Researcher: The target is a helix-turn-helix protein from Alicyclobacillus, possibly a single domain, and our nanobody addresses a mostly helical site on it.

Target sequence: MLGERLRTLRKSRNLKRDDVASAIGVTPRVITFYETGDKKPTLDTAIKLADFFDVSLDYLVGRSDDPTPPNRKCTGGH

Starting nanobody: DVQLQESGGGLVQAGGSLRLSCAASGSVDSFQQMGWWRQAPGKEREFVARIKNTGRTALADSVKGRFTISIDSAENTLALQMNRLKPEDTAVYYCFAMSETAYWGQGTQVTVSS

Predicted complex (target, then binder):
Amino acid sequence: MLGERLRTLRKSRNLKRDDVASAIGVTPRVITFYETGDKKPTLDTAIKLADFFDVSLDYLVGRSDDPTPPNRKCTGGH
Amino acid sequence: DVQLQESGGGLVQAGGSLRLSCAASGSVDSFQQMGWWRQAPGKEREFVARIKNTGRTALADSVKGRFTISIDSAENTLALQMNRLKPEDTAVYYCFAMSETAYWGQGTQVTVSS
């Protein structure tokens, strides 16, 4: 789930794997591994990815279909 | 439709400073984040710095302590203050803005001579 969502987020924003990798401090090969499901990111890396794409961690890891980050939810009530 | 225009690039000696600006056709406050990326000849575009609409910043390790990113809401611009420049900082610098999609500027050349 994470791999498919990561690829969708990246492509919908017209970003290369190099762009994402550079932004979070990993290699582009590691991004490829995450997208294919060959490796899972650490918790810290998953948080960096969610923060970069401005989505909730729950969305990124597949626990929710709501991509809205928590601080926006807190201001809007829920 | 978002348009980004960079300015402030140029030639500077090592140890010098430059301030890059990026003007946006929409409000700079409307983006989830803005930032700067750079591309040296023959290399892939690499992250330099970003600032989120919350005020949170992140910088690449190679520029921490030397570069500062900020938003000037009054001028509706994104800025990058570059201090203690090194020849390795020579690149085309691209303004970056992201909301539902990423927007890129045309780039401004920064050349640091030794």
């Amino acid at each position: 789930m994470l791999g498919e969502r990561l690829r969708t987020l990246r492509k919908s924003r017209n970003l290369k794997r190099d762009d994402v990798a550079s932004a979070i401090g990993v290699t582009p090969r590691v991004i490829t591994f995450y997208e294919t499901g060959d490796k899972k990111p650490t918790l810290d890396t998953a948080i960096k990815l969610a923060d970069f794409f401005d989505v909730s961690l729950d969305y990124l890891v597949g626990r929710s279909d709501d991509p809205t980050p928590p601080n926006r939810k807190c201001t809007g009530g829920h | 439709d978002v348009q980004l225009q960079e300015s402030g690039g140029g030639l500077v000696q090592a140890g010098g400073s430059l301030r890059l600006s990026c003007a946006a056709s929409g409000s700079v406050d409307s983006f989830q984040q803005m930032g700067w990326w750079r591309q040296a000849p023959g290399k892939e575009r690499e992250f330099v710095a970003r600032i989120k609409n919350t005020g949170r910043t992140a910088l690449a390790d190679s520029v921490k302590g030397r570069f500062t990113i900020s938003i000037d809401s009054a001028e509706n611009t994104l800025a990058l203050q570059m201090n203690r420049l090194k020849p390795e900082d020579t690149a085309v610098y691209y303004c970056f803005a992201m909301s539902e999609t990423a927007y890129w500027g045309q780039g401004t050349q920064v050349t640091v001579s030794s």

Modeller: The site includes hydrophobic target residues L15, A23 and F52, acidic D19, D51 and D54, and basic R13 and R72. All structures and outcomes here are computed estimates, untested by experiment. Each candidate mutates the incumbent, the best binder so far.

Researcher: Evaluate R56V+A102L against the start. Binder R56 forms a salt bridge with target D51, while A102 lies against target L15 and hydrogen-bonds backbone to backbone with target R13.

Modeller: It probably underperforms by a wide margin, so the start stays. No reliable pose emerges. Losing the bridge or crowding the backbone bond with leucine could be responsible.

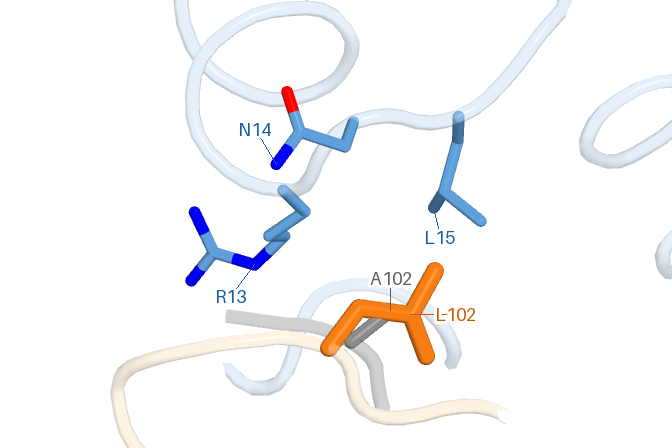
A102L laid onto the earlier pose near target R13, N14 and L15, with the old side chain gray, the new orange and target residues blue. Only one of the repeated predictions is pictured each time, with dashes for its possible hydrogen bonds; the text counts only contacts that most of the models share.

Researcher: Would T54R+S99D hold the target more firmly? Binder T54 has no steady partner, and S99 grazes target R13.

Modeller: No, about as firmly, by prediction, so neither is kept. R54 only brushes target N71, and D99 still just grazes target R13. Apparently neither new charge finds a close partner.

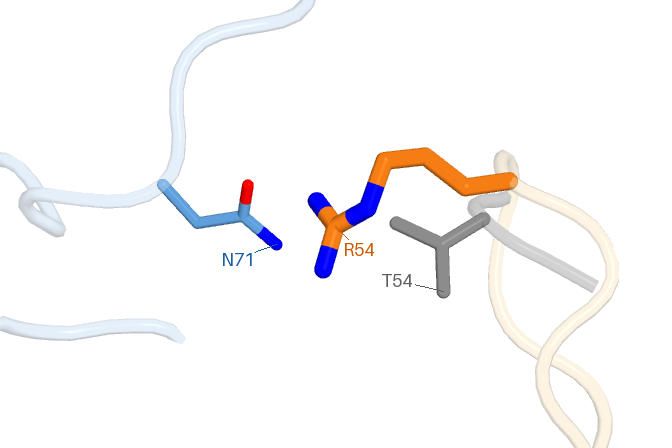
T54R beside target N71.

Researcher: After R50S+S99A, is binding more or less avid? Binder R50 lightly touches target D51, as S99 does target R13.

Modeller: Far less avid in the prediction, so both are dropped. The pose becomes uncertain, and such faint original contacts do not explain the loss.

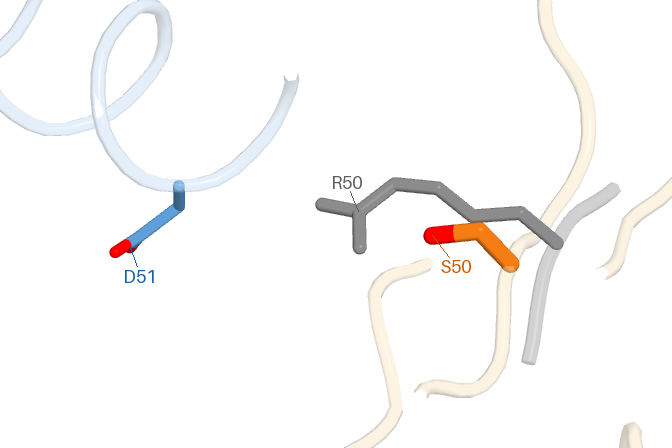
R50S beside target D51.

Researcher: What does K52H+F96V do to affinity? Binder K52 forms salt bridges with target D51 and D54, also resting on D51 and bonding to its backbone. Binder F96 skims target L15.

Modeller: It lowers predicted affinity, and the start remains. H52 packs and hydrogen-bonds with target D54 and R72. Binder A102 shifts its packing from target L15 to R13, while W37 loses target A23 and M98 loses target R13. That loosening may outweigh the new bonds.

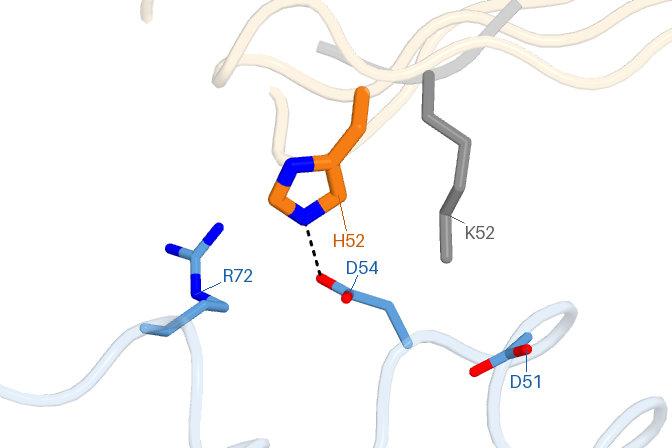
K52H with target D51, D54 and R72.

Researcher: Evaluate Q33M. Binder Q33, in CDR1, hydrogen-bonds to the backbone of target F52.

Modeller: It probably underperforms the incumbent and is discarded. There is no dependable pose. Methionine is similar in length but lacks the amide, so the missing bond is a likely cause.

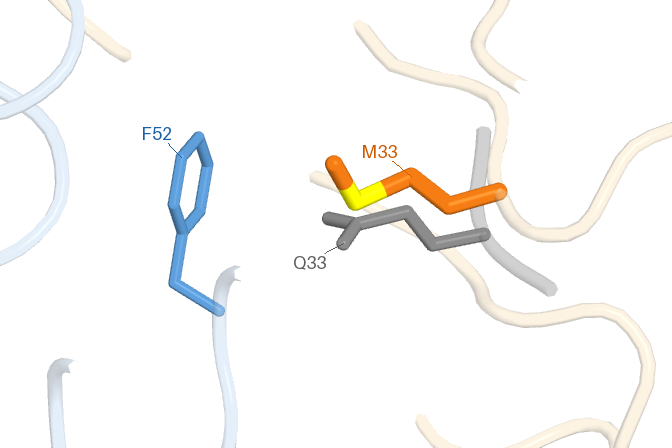
Q33M beside target F52.

Researcher: Would K52G give a firmer hold? It removes the CDR2 lysine that bridges to target D51 and D54.

Modeller: Yes, a firmer one is predicted, and this becomes the incumbent. G52 makes no steady contact, but binder R50 now settles against target F52. Removing the long side chain may let the loop sit better, outweighing the salt bridges.

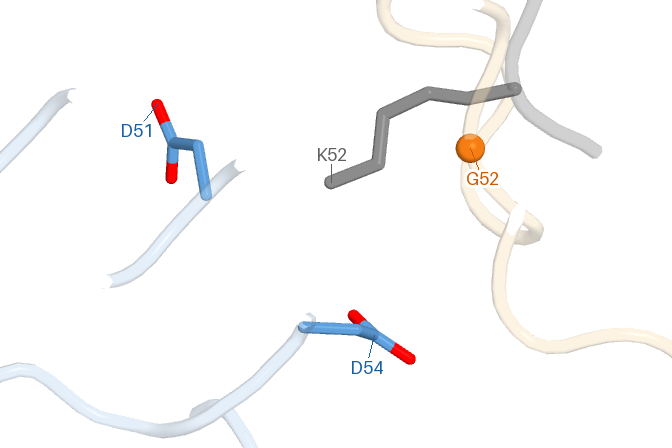
K52G with target D51 and D54.

Researcher: After A102S, does it bind more or less avidly? This CDR3 alanine has the backbone bond to target R13 and leans on target L15.

Modeller: Less avidly, the prediction suggests, so alanine stays. Serine bonds to the backbone of target R13, but the backbone-to-backbone pairing and L15 contact disappear, as does binder T101's bond to that R13 backbone. In this setting, the new bond seems insufficient compensation.

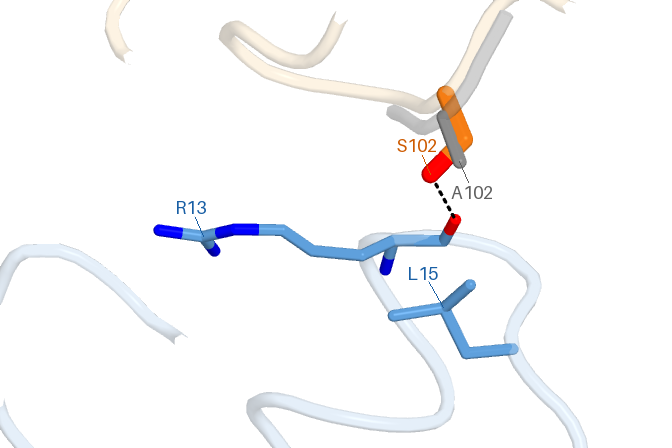
A102S with target R13 and L15.

Researcher: What does Q33K do to affinity? Binder Q33 now rests against target F52 besides bonding to its backbone.

Modeller: It sharply lowers predicted affinity and is rejected. No convincing pose forms. Since methionine also falls short, this spot seems to need glutamine's neutral amide.

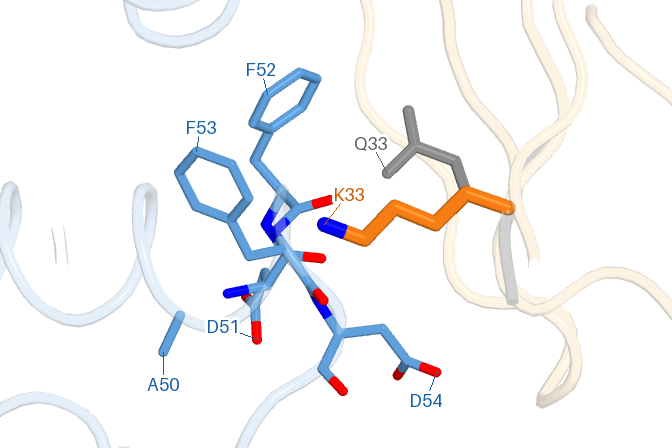
Q33K laid onto the earlier pose, near target D51, F52, F53 and D54.

Researcher: Evaluate G52H+T54E. Binder G52 has no stable partner, and T54 now lies against target R72.

Modeller: It probably outperforms the incumbent, and both mutations carry forward. E54 forms a salt bridge with target R72, H52 brushes target D51 and D54, and binder T101's bond moves from the backbone of target R13 to that of S12. The charge pairing plausibly helps, though neither mutation is isolated.

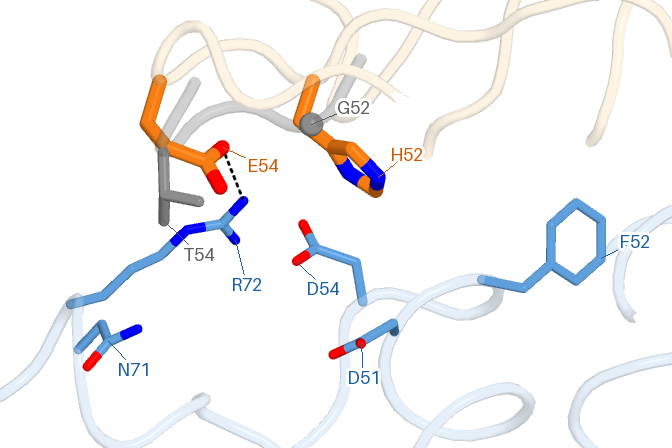
G52H+T54E with target D51, D54 and R72.

Researcher: Would R50L+F96Y grip more firmly? Binder R50 rests on target F52, and F96 skims target L15.

Modeller: No, far less firmly, as modelled, so the incumbent stands. Its placement is unresolved. Both candidates replacing R50 fare badly, hinting that the arginine matters, but each carries another mutation, here a hydroxyl added near a hydrophobic leucine.

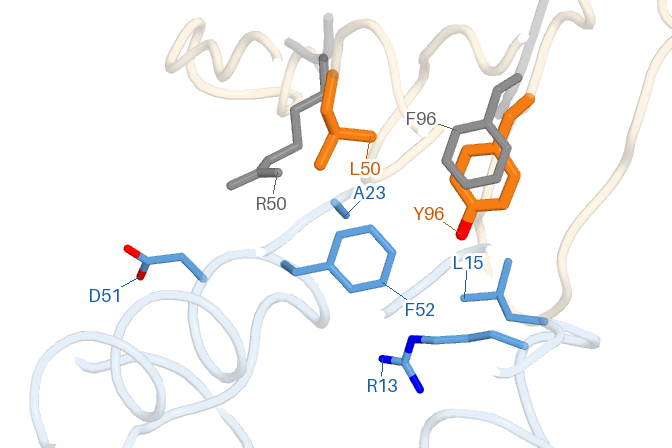
R50L+F96Y with target L15, D51 and F52.

Researcher: After Q32M+N53R, is binding more or less avid? Binder Q32 grazes target R13, D54 and R72, and N53 hydrogen-bonds to target R72.

Modeller: Apparently neither; predicted binding is unchanged, and so is the incumbent. M32 packs against target D54, while R53 puts positive charge near target R72. A packing gain may offset the repulsion.

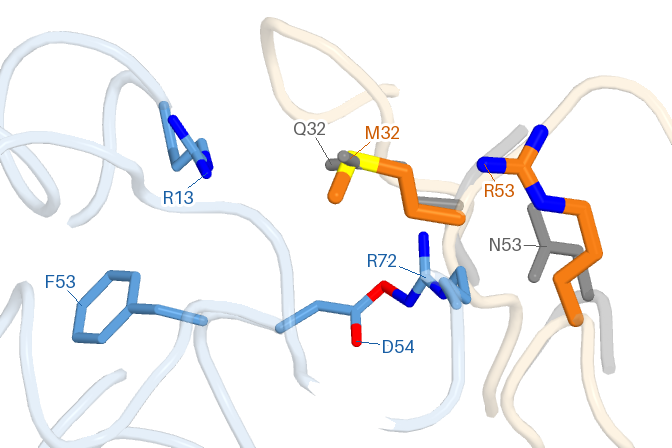
Q32M+N53R with target R13, F53, D54 and R72.

Researcher: What does V28I+A102M do to affinity? Binder V28 has no steady contact, while A102 retains its backbone bond to target R13 and contact with target L15.

Modeller: It greatly lowers computed affinity, so neither is kept. I28 remains unengaged. M102 lies against target R13 and L15 but loses the backbone bond, suggesting that bulk pushes the chains apart.

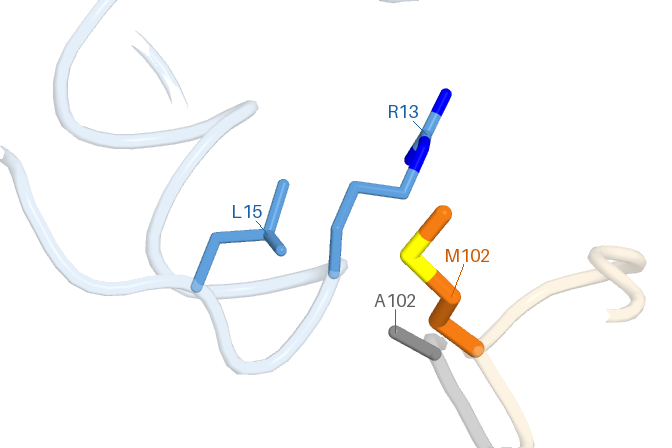
A102M with target R13 and L15.

Researcher: Evaluate N53H+S99N. Binder N53 bonds to target R72, and S99 lightly touches target R13.

Modeller: It probably matches the incumbent, which stays. H53 loses steady contact, N99 still grazes target R13, and binder A102 slips off target L15. The bond from position 53 looks dispensable.

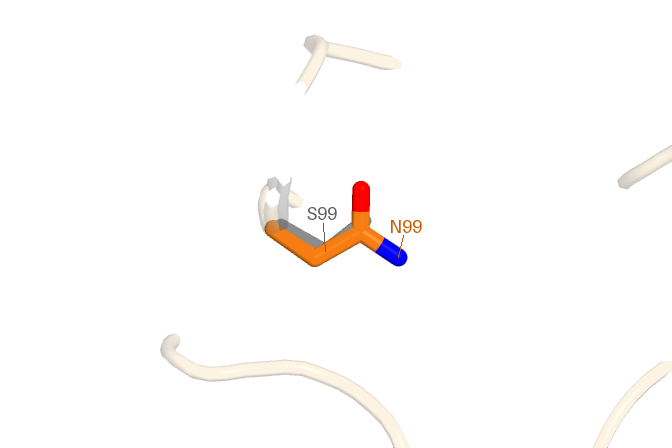
S99N, with no target residue close enough to draw.

Researcher: Would E54L+A102Y hold on more firmly? Binder E54 bridges to target R72, and A102 meets target L15 and the R13 backbone.

Modeller: No, a far weaker hold is expected, and both are dropped. No trustworthy pose appears. This fits the other bulky replacements at binder position 102, although losing the salt bridge could contribute.

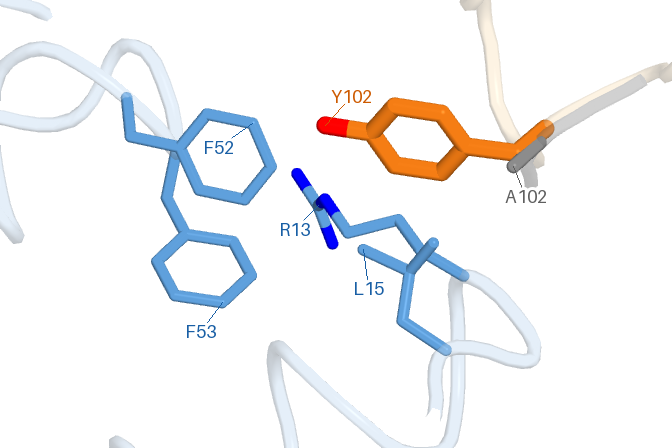
A102Y laid onto the earlier pose, near target R13, L15, F52 and F53.

Researcher: After Q32N+M98Q, does it bind more or less avidly? Binder Q32 brushes target R13, D54 and R72, while M98 nestles against target R13 and F52.

Modeller: Much less avidly, by prediction, so the incumbent remains. The pose is uncertain. A polar amide may suit methionine's hydrophobic niche poorly, but shortening Q32 could also matter.

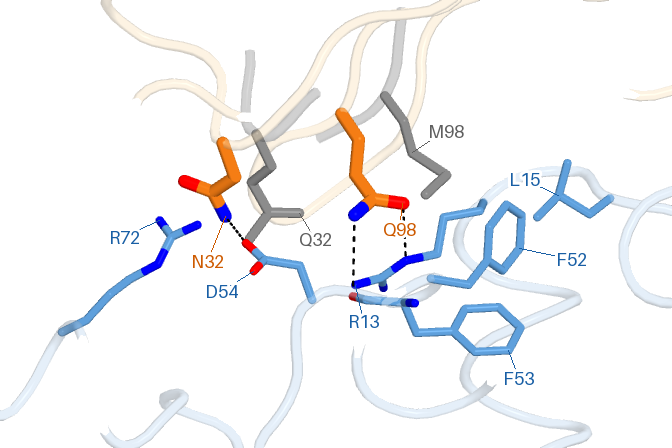
Q32N+M98Q with target R13, F52, D54 and R72.

Researcher: What does A58V+A102S do to affinity? Binder A58 has no steady partner, and A102 pairs with the backbone of target R13 while touching target L15.

Modeller: It raises predicted affinity, and both are kept. S102 preserves the backbone pairing and adds a bond to the backbone of target R13, although its L15 contact goes and binder M98 leaves target F52. V58 makes no steady contact. Serine alone loses that pairing in the earlier candidate, so V58 or the intervening CDR2 mutations may help indirectly.

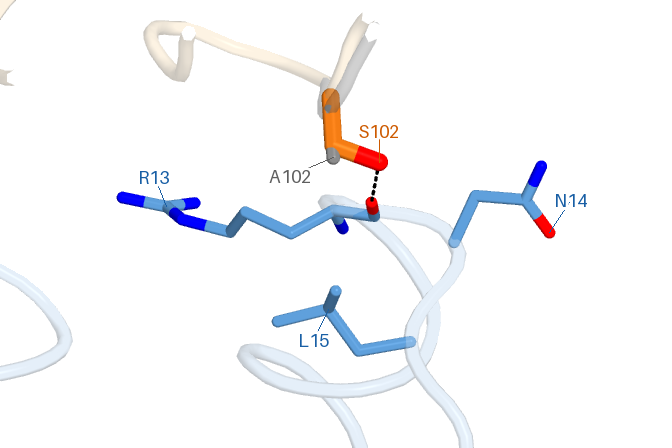
A102S with target R13, N14 and L15.

Researcher: Which design is best overall?

Modeller: The one carrying K52H+T54E+A58V+A102S is predicted to bind far better than the start, with moderate confidence in its interface.

Final sequence: DVQLQESGGGLVQAGGSLRLSCAASGSVDSFQQMGWWRQAPGKEREFVARIHNEGRTVLADSVKGRFTISIDSAENTLALQMNRLKPEDTAVYYCFAMSETSYWGQGTQVTVSS

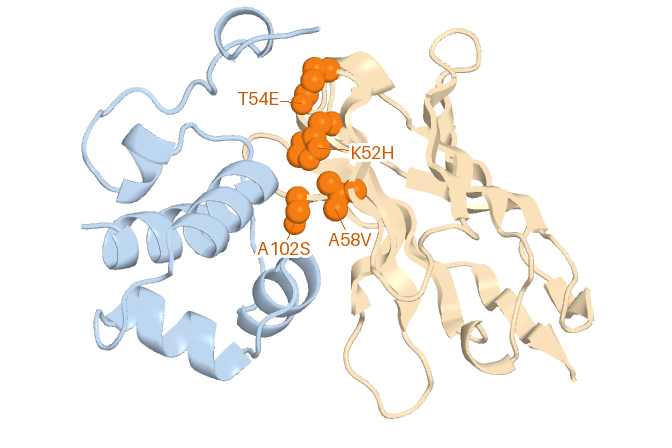
The final complex, target pale blue and binder pale orange, with side chains that differ from the start as orange spheres.

Researcher: What does this target want from a binder?

Modeller: The predictions favor hydrogen bonds to its backbone: binder Q33 to target F52, and a small residue at 102 to target R13, alanine or serine depending on context. They also favor keeping binder R50 against target F52, F96 against target L15, and M98 against target R13 and F53, though that evidence comes from paired mutations.

The binder framework, never varied here, supplies aromatic W37 and F47 around target A23, and R45 bridging to target D19.

CDR2 salt bridges look negotiable. Binder K52 is dispensable, and in the final model E54 and R56 lose their bridges and sit near like charges, target D54 and R72 respectively. The predictions argue against methionine or lysine at binder position 33 and, in every pairing tried, a bulky side chain at 102.